# Fitting a nanobody to a HigA2-like protein

The nanobody covers a surface of a HigA2-like helix-turn-helix domain-containing protein that spans an acidic N-terminal segment, helices bearing hydrophobic side chains, and a basic turn. All structures and binding outcomes here are computational estimates, and none has been measured.

Target sequence: MSDEIYGSVWDALADTEQEAANLKARSALLFEIRKAVQGWGLSQEGAAKRLGLTRPRTNDLLRGKLAKFSLDALVNIAAAARLEIEIRVKDAA

Starting nanobody: QVQLVESGGGLVQPGGSLRLSCVASGFIDDLSLVNWFRQAPGKEREFVAGVLVLKSKTYYADSVKGRFTVSRDDAKNTVYLQMNSLKPEDTGVYYCKRVDELLKEELWGQGTQVTVSS

Here is the predicted structure of the unmutated complex.
Amino acid sequence: MSDEIYGSVWDALADTEQEAANLKARSALLFEIRKAVQGWGLSQEGAAKRLGLTRPRTNDLLRGKLAKFSLDALVNIAAAARLEIEIRVKDAA
Amino acid sequence: QVQLVESGGGLVQPGGSLRLSCVASGFIDDLSLVNWFRQAPGKEREFVAGVLVLKSKTYYADSVKGRFTVSRDDAKNTVYLQMNSLKPEDTGVYYCKRVDELLKEELWGQGTQVTVSS
């Protein structure tokens, strides 16, 4: 009812299917990176040092500022966090 | 777990103003849609206004356009609803709702009462 007005967040967030696919991929990486970093239990400064990032950049990452991170950047950060990425692709039904 | 707490409701005369706050206990990330809903006694909950965080895009129900404004304070993890030129038909319990695709979560606050009466 009132929820029907909004649909999914992806319908609100993306103007095209290509944009939506890109956002979904970046979101998945950001989710895993944030989870890993939070699991370290380090200060923001310690996390920044371990990731090879500045404190402001690390803050943006932890706050989920997805707009500030390209897919390429997230892949590199995931590697710095010692995450291995496995990609599975299937036909869209 | 993120929690949402609304505040700022109260009793106000027609033509008056109120500012509601929706405070999140954690960060409001870019994949969040934060909306305000209201429910008058005996009626269904209805959409009022909202914000798409990633693009800072705001949306309003026709009944409140020009009178209500949604804004954010990112540092405080807070979304505001500024309500001006209030009318008796604006009376109800106001809820904030967060739909978050990063966390795969959908959360409601407990609500804050707004009463517009002369």
């Amino acid at each position: 009812m009132s929820d029907e007005i909004y649909g999914s967040v992806w319908d609100a967030l993306a103007d095209t299917e290509q944009e939506a696919a890109n956002l979904k991929a970046r979101s998945a990486l950001l989710f895993e990176i944030r989870k890993a970093v939070q699991g370290w239990g380090l200060s923001q400064e310690g996390a920044a040092k371990r990731l090879g990032l500045t404190r402001p950049r690390t803050n943006d990452l932890l706050r989920g500022k997805l707009a500030k991170f390209s897919l390429d950047a997230l892949v590199n950060i995931a590697a710095a966090a010692r995450l291995e990425i496995e990609i599975r692709v299937k036909d869209a039904a | 777990q993120v929690q949402l707490v609304e505040s700022g409701g109260g009793l106000v005369q027609p033509g008056g103003s109120l500012r509601l706050s929706c405070v999140a206990s954690g960060f409001i990330d870019d994949l969040s849609l934060v909306n305000w809903f209201r429910q008058a006694p005996g009626k269904e909950r209805e959409f009022v206004a909202g914000v798409l965080v990633l693009k800072s895009k705001t949306y309003y129900a026709d009944s409140v356009k020009g009178r209500f404004t949604v804004s954010r304070d990112d540092a405080k993890n807070t979304v505001y609803l500024q309500m001006n030129s209030l009318k008796p038909e604006d009376t109800g319990v106001y809820y904030c709702k967060r739909v978050d695709e990063l966390l795969k979560e959908e959360l409601w606050g407990q609500g804050t009462q707004v009463t517009v009466s002369s």

Numbering runs sequentially along each chain, without an antibody scheme. Every substitution is in the binder, and each variant is built from and compared with the incumbent, the best design so far.

## CDR1 and CDR2 around the basic turn

Phe27Trp, in CDR1, ranks about level with the starting design. Either ring rests against target Arg63, so the larger indole appears to add nothing, and Phe27 stays.

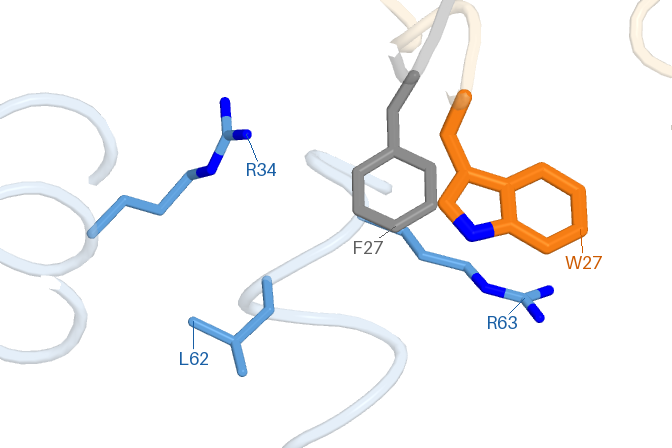
Phe27Trp, with the old side chain in gray, the new one in orange, and target Arg34, Leu62 and Arg63 in blue. Throughout, dashed lines are the polar contacts of just the one model drawn; the text goes by what most predictions agree on, which may be fewer bonds.

Leu54Asn, in CDR2, ranks lower. The leucine lies against target Leu23, Leu13 and Ala67, whereas the variant cannot be placed reliably. A polar amide probably suits this hydrophobic patch poorly.

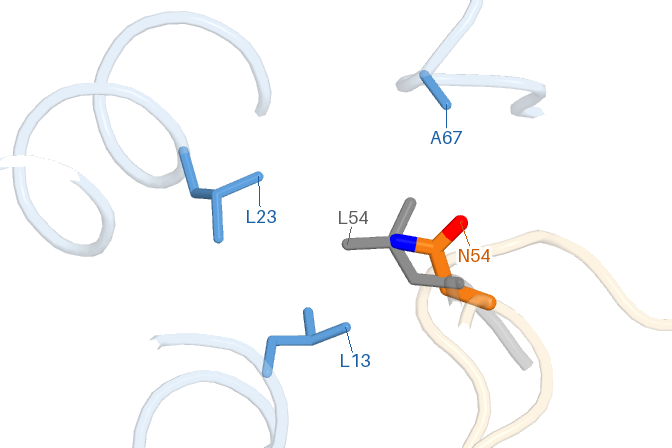
Leu54Asn beside target Leu13, Leu23 and Ala67.

## The N-terminal segment and neighboring helices

With Leu33Ile in CDR1, Tyr59Arg in CDR2 and Val99Ile in CDR3, the modelled interface improves greatly. Tyr59 only grazes target Ala12, but Arg59 forms a salt bridge with target Asp3 and lies against Ile5 and Tyr6. Position 99 shifts from target Val9 to Met1, while position 33 remains in light contact.

A positive charge plausibly suits this acidic segment, although the variant cannot apportion credit. All three substitutions carry forward.

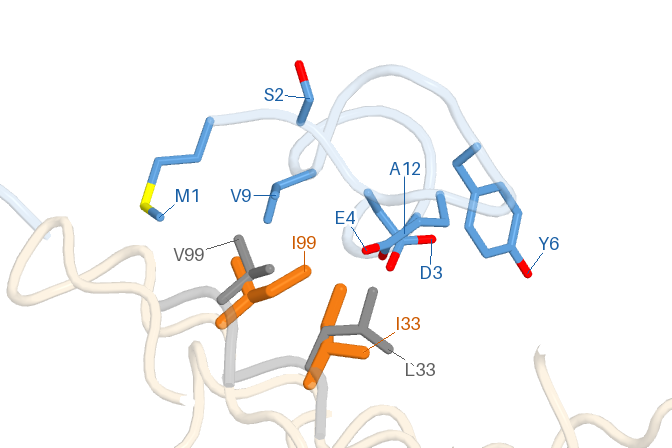
Leu33Ile and Val99Ile near target Met1, Asp3, Val9 and Ala12.

Glu101Ala, in CDR3, is predicted to stabilize the complex and joins the incumbent. Alanine gives up a hydrogen bond to target Trp10 and contact with Met1, yet still sits against Val9 and Trp10. Binder Ile33 also settles onto target Val9. Burying a carboxylate among these nonpolar groups may cost more than its hydrogen bond repays.

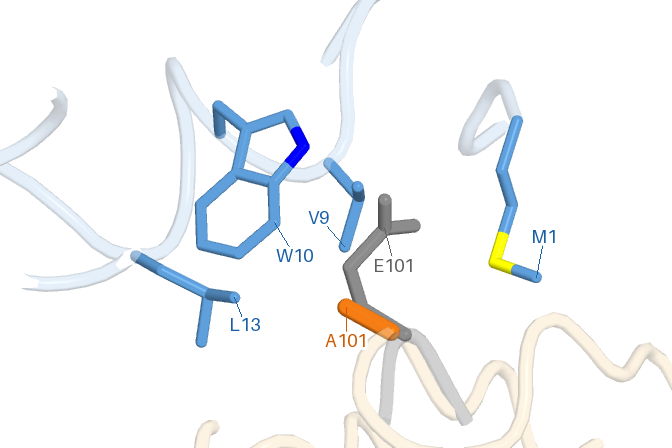
Glu101Ala with target Met1, Val9, Trp10 and Leu13.

Combining Leu52Lys in CDR2 with Leu102Ser and Leu103Lys in CDR3 ranks far lower. In the incumbent, Leu52 meets target Ala12, Leu102 nestles among target Ser27, Leu30, Phe31 and Arg34, and Leu103 touches that same Phe31. The variant has no dependable pose, possibly because polar side chains cannot replace this hydrophobic packing.

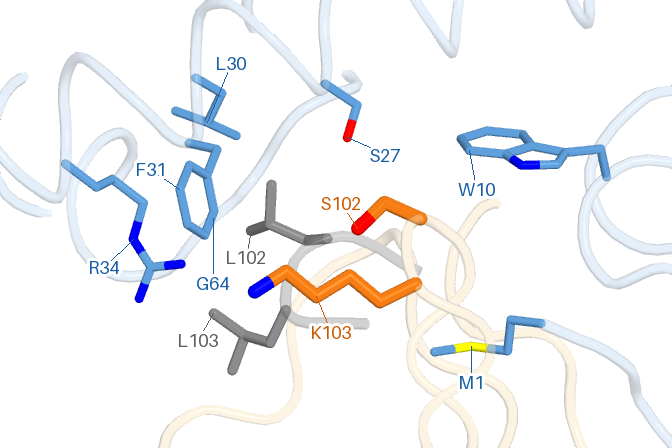
Leu102Ser and Leu103Lys laid onto the earlier design's pose, near target Ser27, Leu30, Phe31 and Arg34.

## The turn's backbone and the hydrophobic patches

The modelled interface deteriorates sharply with Asp30Ser, Lys57Leu and Leu103Gln. In the incumbent's CDR1, Asp30 makes a backbone-to-backbone hydrogen bond with target Gly64 and also bonds to the backbone of Leu66 and Ala67. Lys57, in CDR2, pairs with target Asp15, and Leu103 covers target Phe31. The variant's placement is uncertain, and disturbing any of these could be responsible.

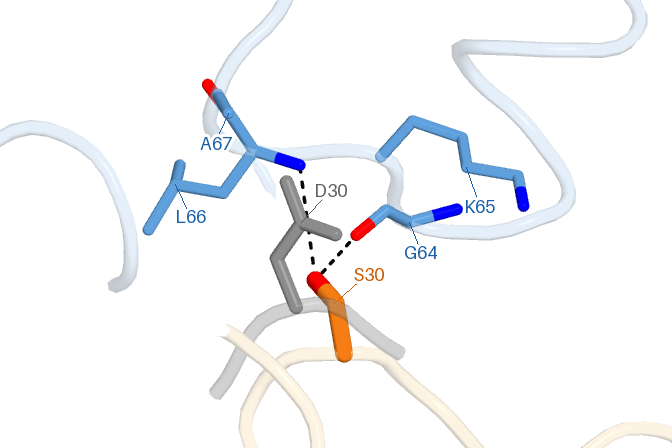
Asp30Ser at target Gly64, Lys65, Leu66 and Ala67.

Together, Ile28Leu and Leu31Ile in CDR1 and Leu54Met in CDR2 are predicted to destabilize the complex severely. Beforehand, Ile28 brushes target Arg63, Leu31 contacts target Ser27 and Leu66, and Leu54 meets target Leu23 and Ala67. No reliable arrangement emerges afterward. Since all three positions stay hydrophobic, side-chain shape probably matters somewhere among them.

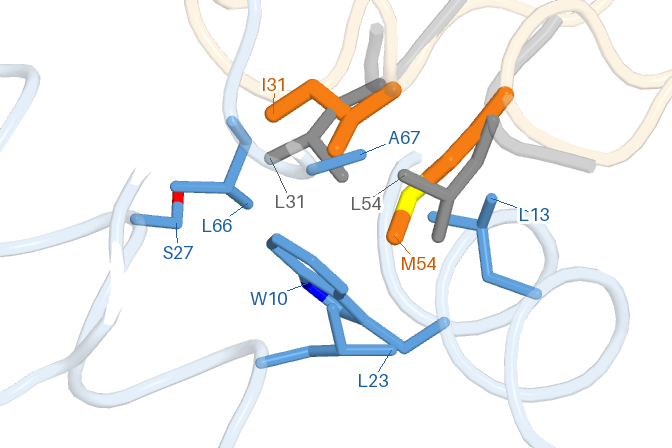
Leu31Ile and Leu54Met with target Leu23, Ser27, Leu66 and Ala67.

A variant carrying Leu52Val, Leu102Gln and Leu103Phe ranks lower. Val52 keeps target Ala12 and adds Leu13, while Phe103 retains target Phe31. Gln102 hydrogen-bonds to the backbone of target Ser27 and still touches Phe31, but loses Leu30 and Arg34. Trading broad packing for a polar bond may be the cost, though that change is not isolated.

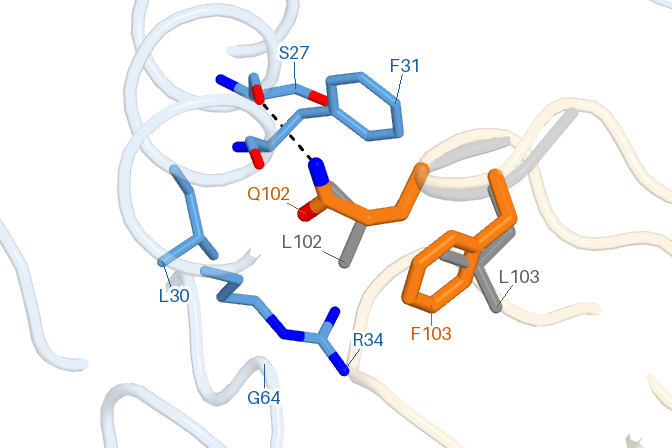
Leu102Gln and Leu103Phe against target Ser27, Leu30, Phe31 and Arg34.

Phe27Trp, applied to the present incumbent, ranks lower. Phenylalanine now reaches target Leu62 as well as Arg63, and tryptophan keeps only Arg63. The earlier tie may reflect that there was then no Leu62 contact to lose.

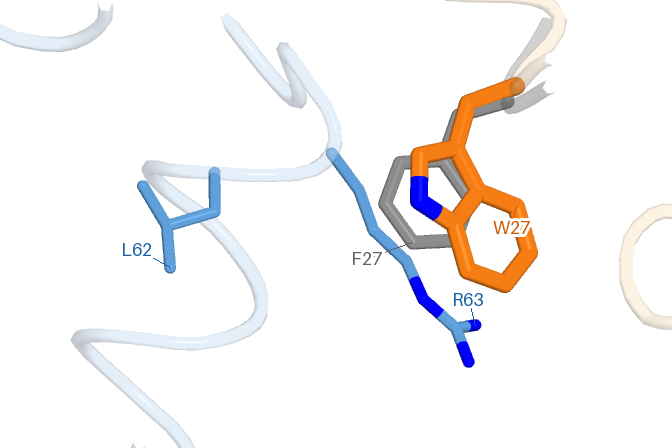
Phe27Trp next to target Leu62 and Arg63.

With Asp30Glu, Leu52Ile and Leu103Tyr, the modelled interface deteriorates greatly. Glu30 keeps the hydrogen bonds to target Leu66 and Ala67 but loses the backbone bond with Gly64 and the packing against Leu66. Ile52 stays on target Ala12, while Tyr103 leaves target Phe31 to bond with and lean on Arg34. Glutamate's extra methylene may push CDR1 out of register with the turn, but the other substitutions could contribute.

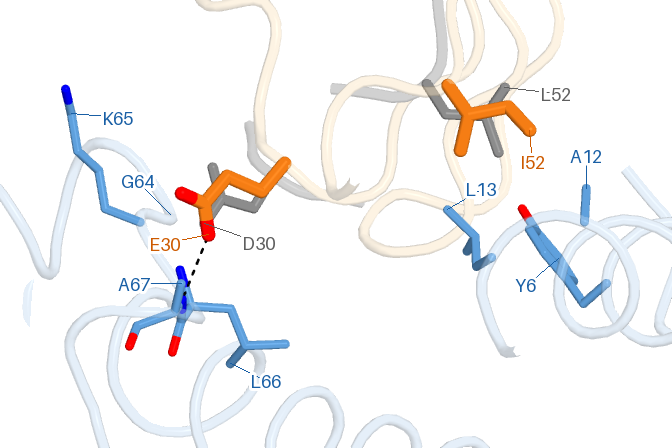
Asp30Glu and Leu52Ile with target Ala12, Gly64, Lys65, Leu66 and Ala67.

Leu52Ile alone ranks higher and is carried forward. Both isomers contact target Ala12, and binder Lys104 gains contact with target Met1, so the local contacts do not explain the benefit. The preceding loss therefore probably arises from Asp30Glu, Leu103Tyr or the combination.

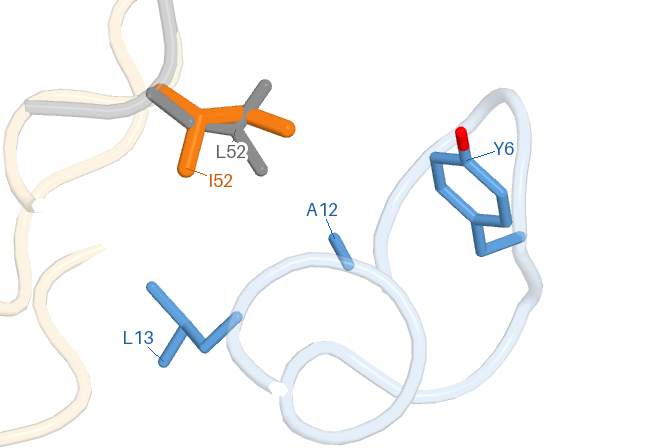
Leu52Ile near target Tyr6, Ala12 and Leu13.

Asp30Tyr is predicted to destabilize the complex greatly. Aspartate's hydrogen bonds to the target turn give way to a model with no trustworthy placement. A short carboxylate is well suited to accepting bonds from backbone amides, and a bulky phenol probably cannot fit the same site.

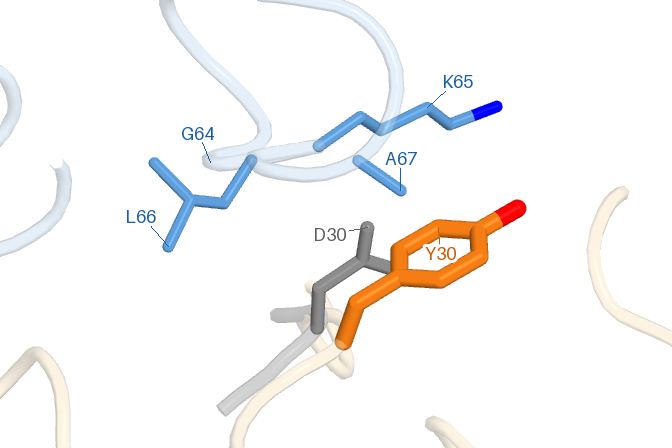
Asp30Tyr beside target Gly64, Lys65, Leu66 and Ala67.

## The acidic and basic flanks

Arg59Tyr, which restores the starting residue, ranks lower. Arginine's salt bridge to target Asp3 and its contact with Ile5 disappear, and tyrosine finds no lasting partner. Binder Phe37 and Lys97 also lose target Glu4, and binder Phe47 loses Ile5. This suggests that Arg59 helps hold the N-terminal segment against the nanobody.

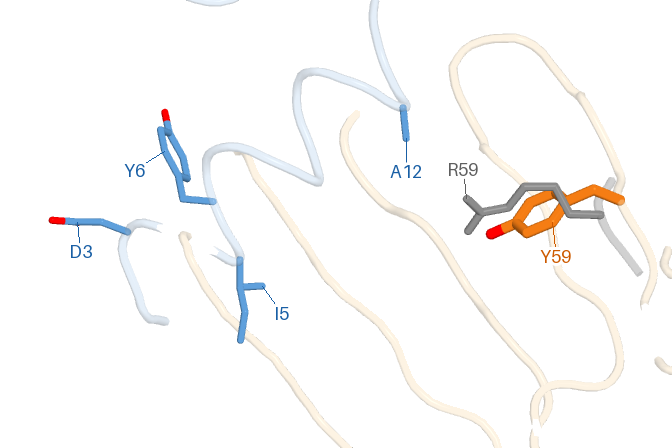
Arg59Tyr with target Asp3, Ile5, Tyr6 and Ala12.

The modelled interface deteriorates with Phe27Leu. Like tryptophan, leucine touches target Arg63 but misses Leu62, suggesting that phenylalanine's shape best spans the pair. Binder Arg59 and Lys97 also lose their salt bridges to the acidic segment, which the local change does not readily explain.

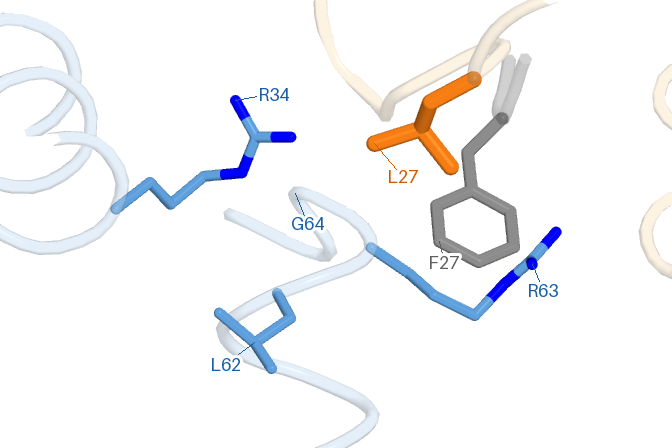
Phe27Leu near target Arg34, Leu62, Arg63 and Gly64.

Asp29Phe, Ile33Leu and Arg59Tyr together rank far lower. In CDR1, Phe29 keeps target Gly64 and adds Arg34 and Arg63, while Leu33 keeps target Val9 and trades Asp3 for Ala12. Tyr59 forfeits the Asp3 salt bridge and only skims target Ile5. Elsewhere, binder Lys55 loses its salt bridge with target Glu19, and binder Asp74 its backbone hydrogen bond to Arg63. The added aromatic packing apparently cannot offset these losses.

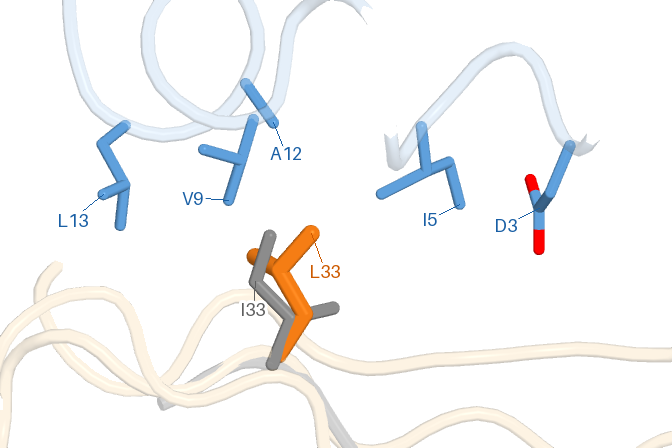
Ile33Leu among target Asp3, Ile5, Val9, Ala12 and Leu13.

Asp100Glu, in CDR3, is predicted to destabilize the complex severely. Aspartate scarcely reaches target Met1 and glutamate has no persistent partner, so direct contacts do not explain so large an effect. Binder Phe37 loses target Glu4, and binder Phe47 and Arg59 lose their packing against target Ile5, hinting at an indirect rearrangement.

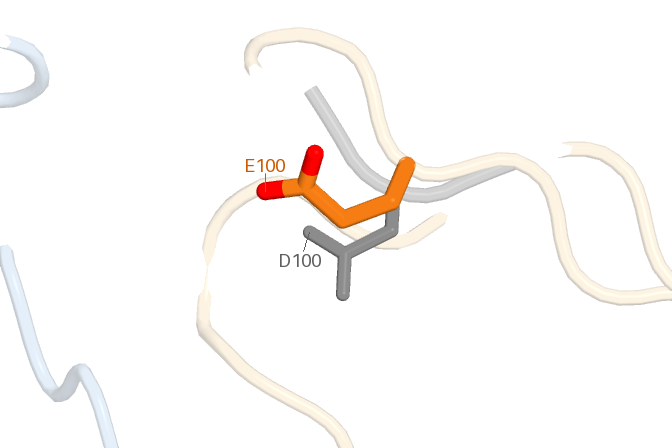
Asp100Glu, with no target residue close enough to be drawn.

## The whole interface

The best design carries Leu33Ile, Leu52Ile, Tyr59Arg, Val99Ile and Glu101Ala. It ranks far higher than the start, and its interface is predicted with confidence.

Final nanobody: QVQLVESGGGLVQPGGSLRLSCVASGFIDDLSIVNWFRQAPGKEREFVAGVIVLKSKTRYADSVKGRFTVSRDDAKNTVYLQMNSLKPEDTGVYYCKRIDALLKEELWGQGTQVTVSS

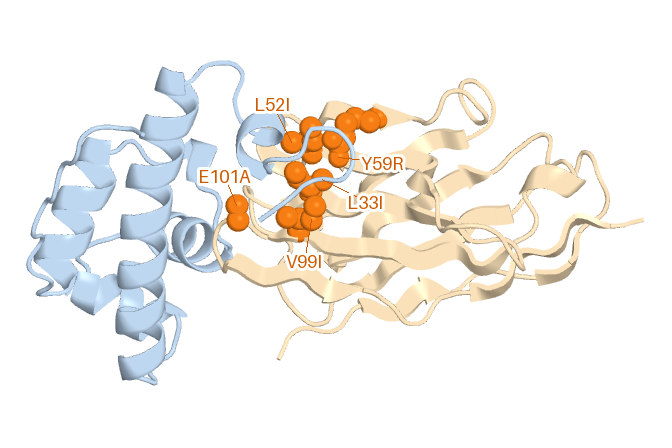
The final complex, with the target in pale blue, the binder in pale orange, and side chains that differ from the start as orange spheres.

At the target's basic turn, the predictions favor a short carboxylate at binder position 30, flanked by Phe27 and Leu31. Along its acidic N-terminal region they favor Arg59, with binder Lys55 and Lys97 supplying further salt bridges. Against the helices they favor nonpolar binder residues: Ile52, Leu54 and a small Ala101. Ile33, Ile99, Leu102 and Leu103 fit this pattern, although their support, like that for Leu31, comes only from combined substitutions.

The predictions argue against enlarging Asp30, resizing Phe27, lengthening Asp100 or placing polar groups on the hydrophobic patches. Even substitutions between similar side chains deserve individual evaluation, because this surface appears to discriminate by shape as well as chemistry.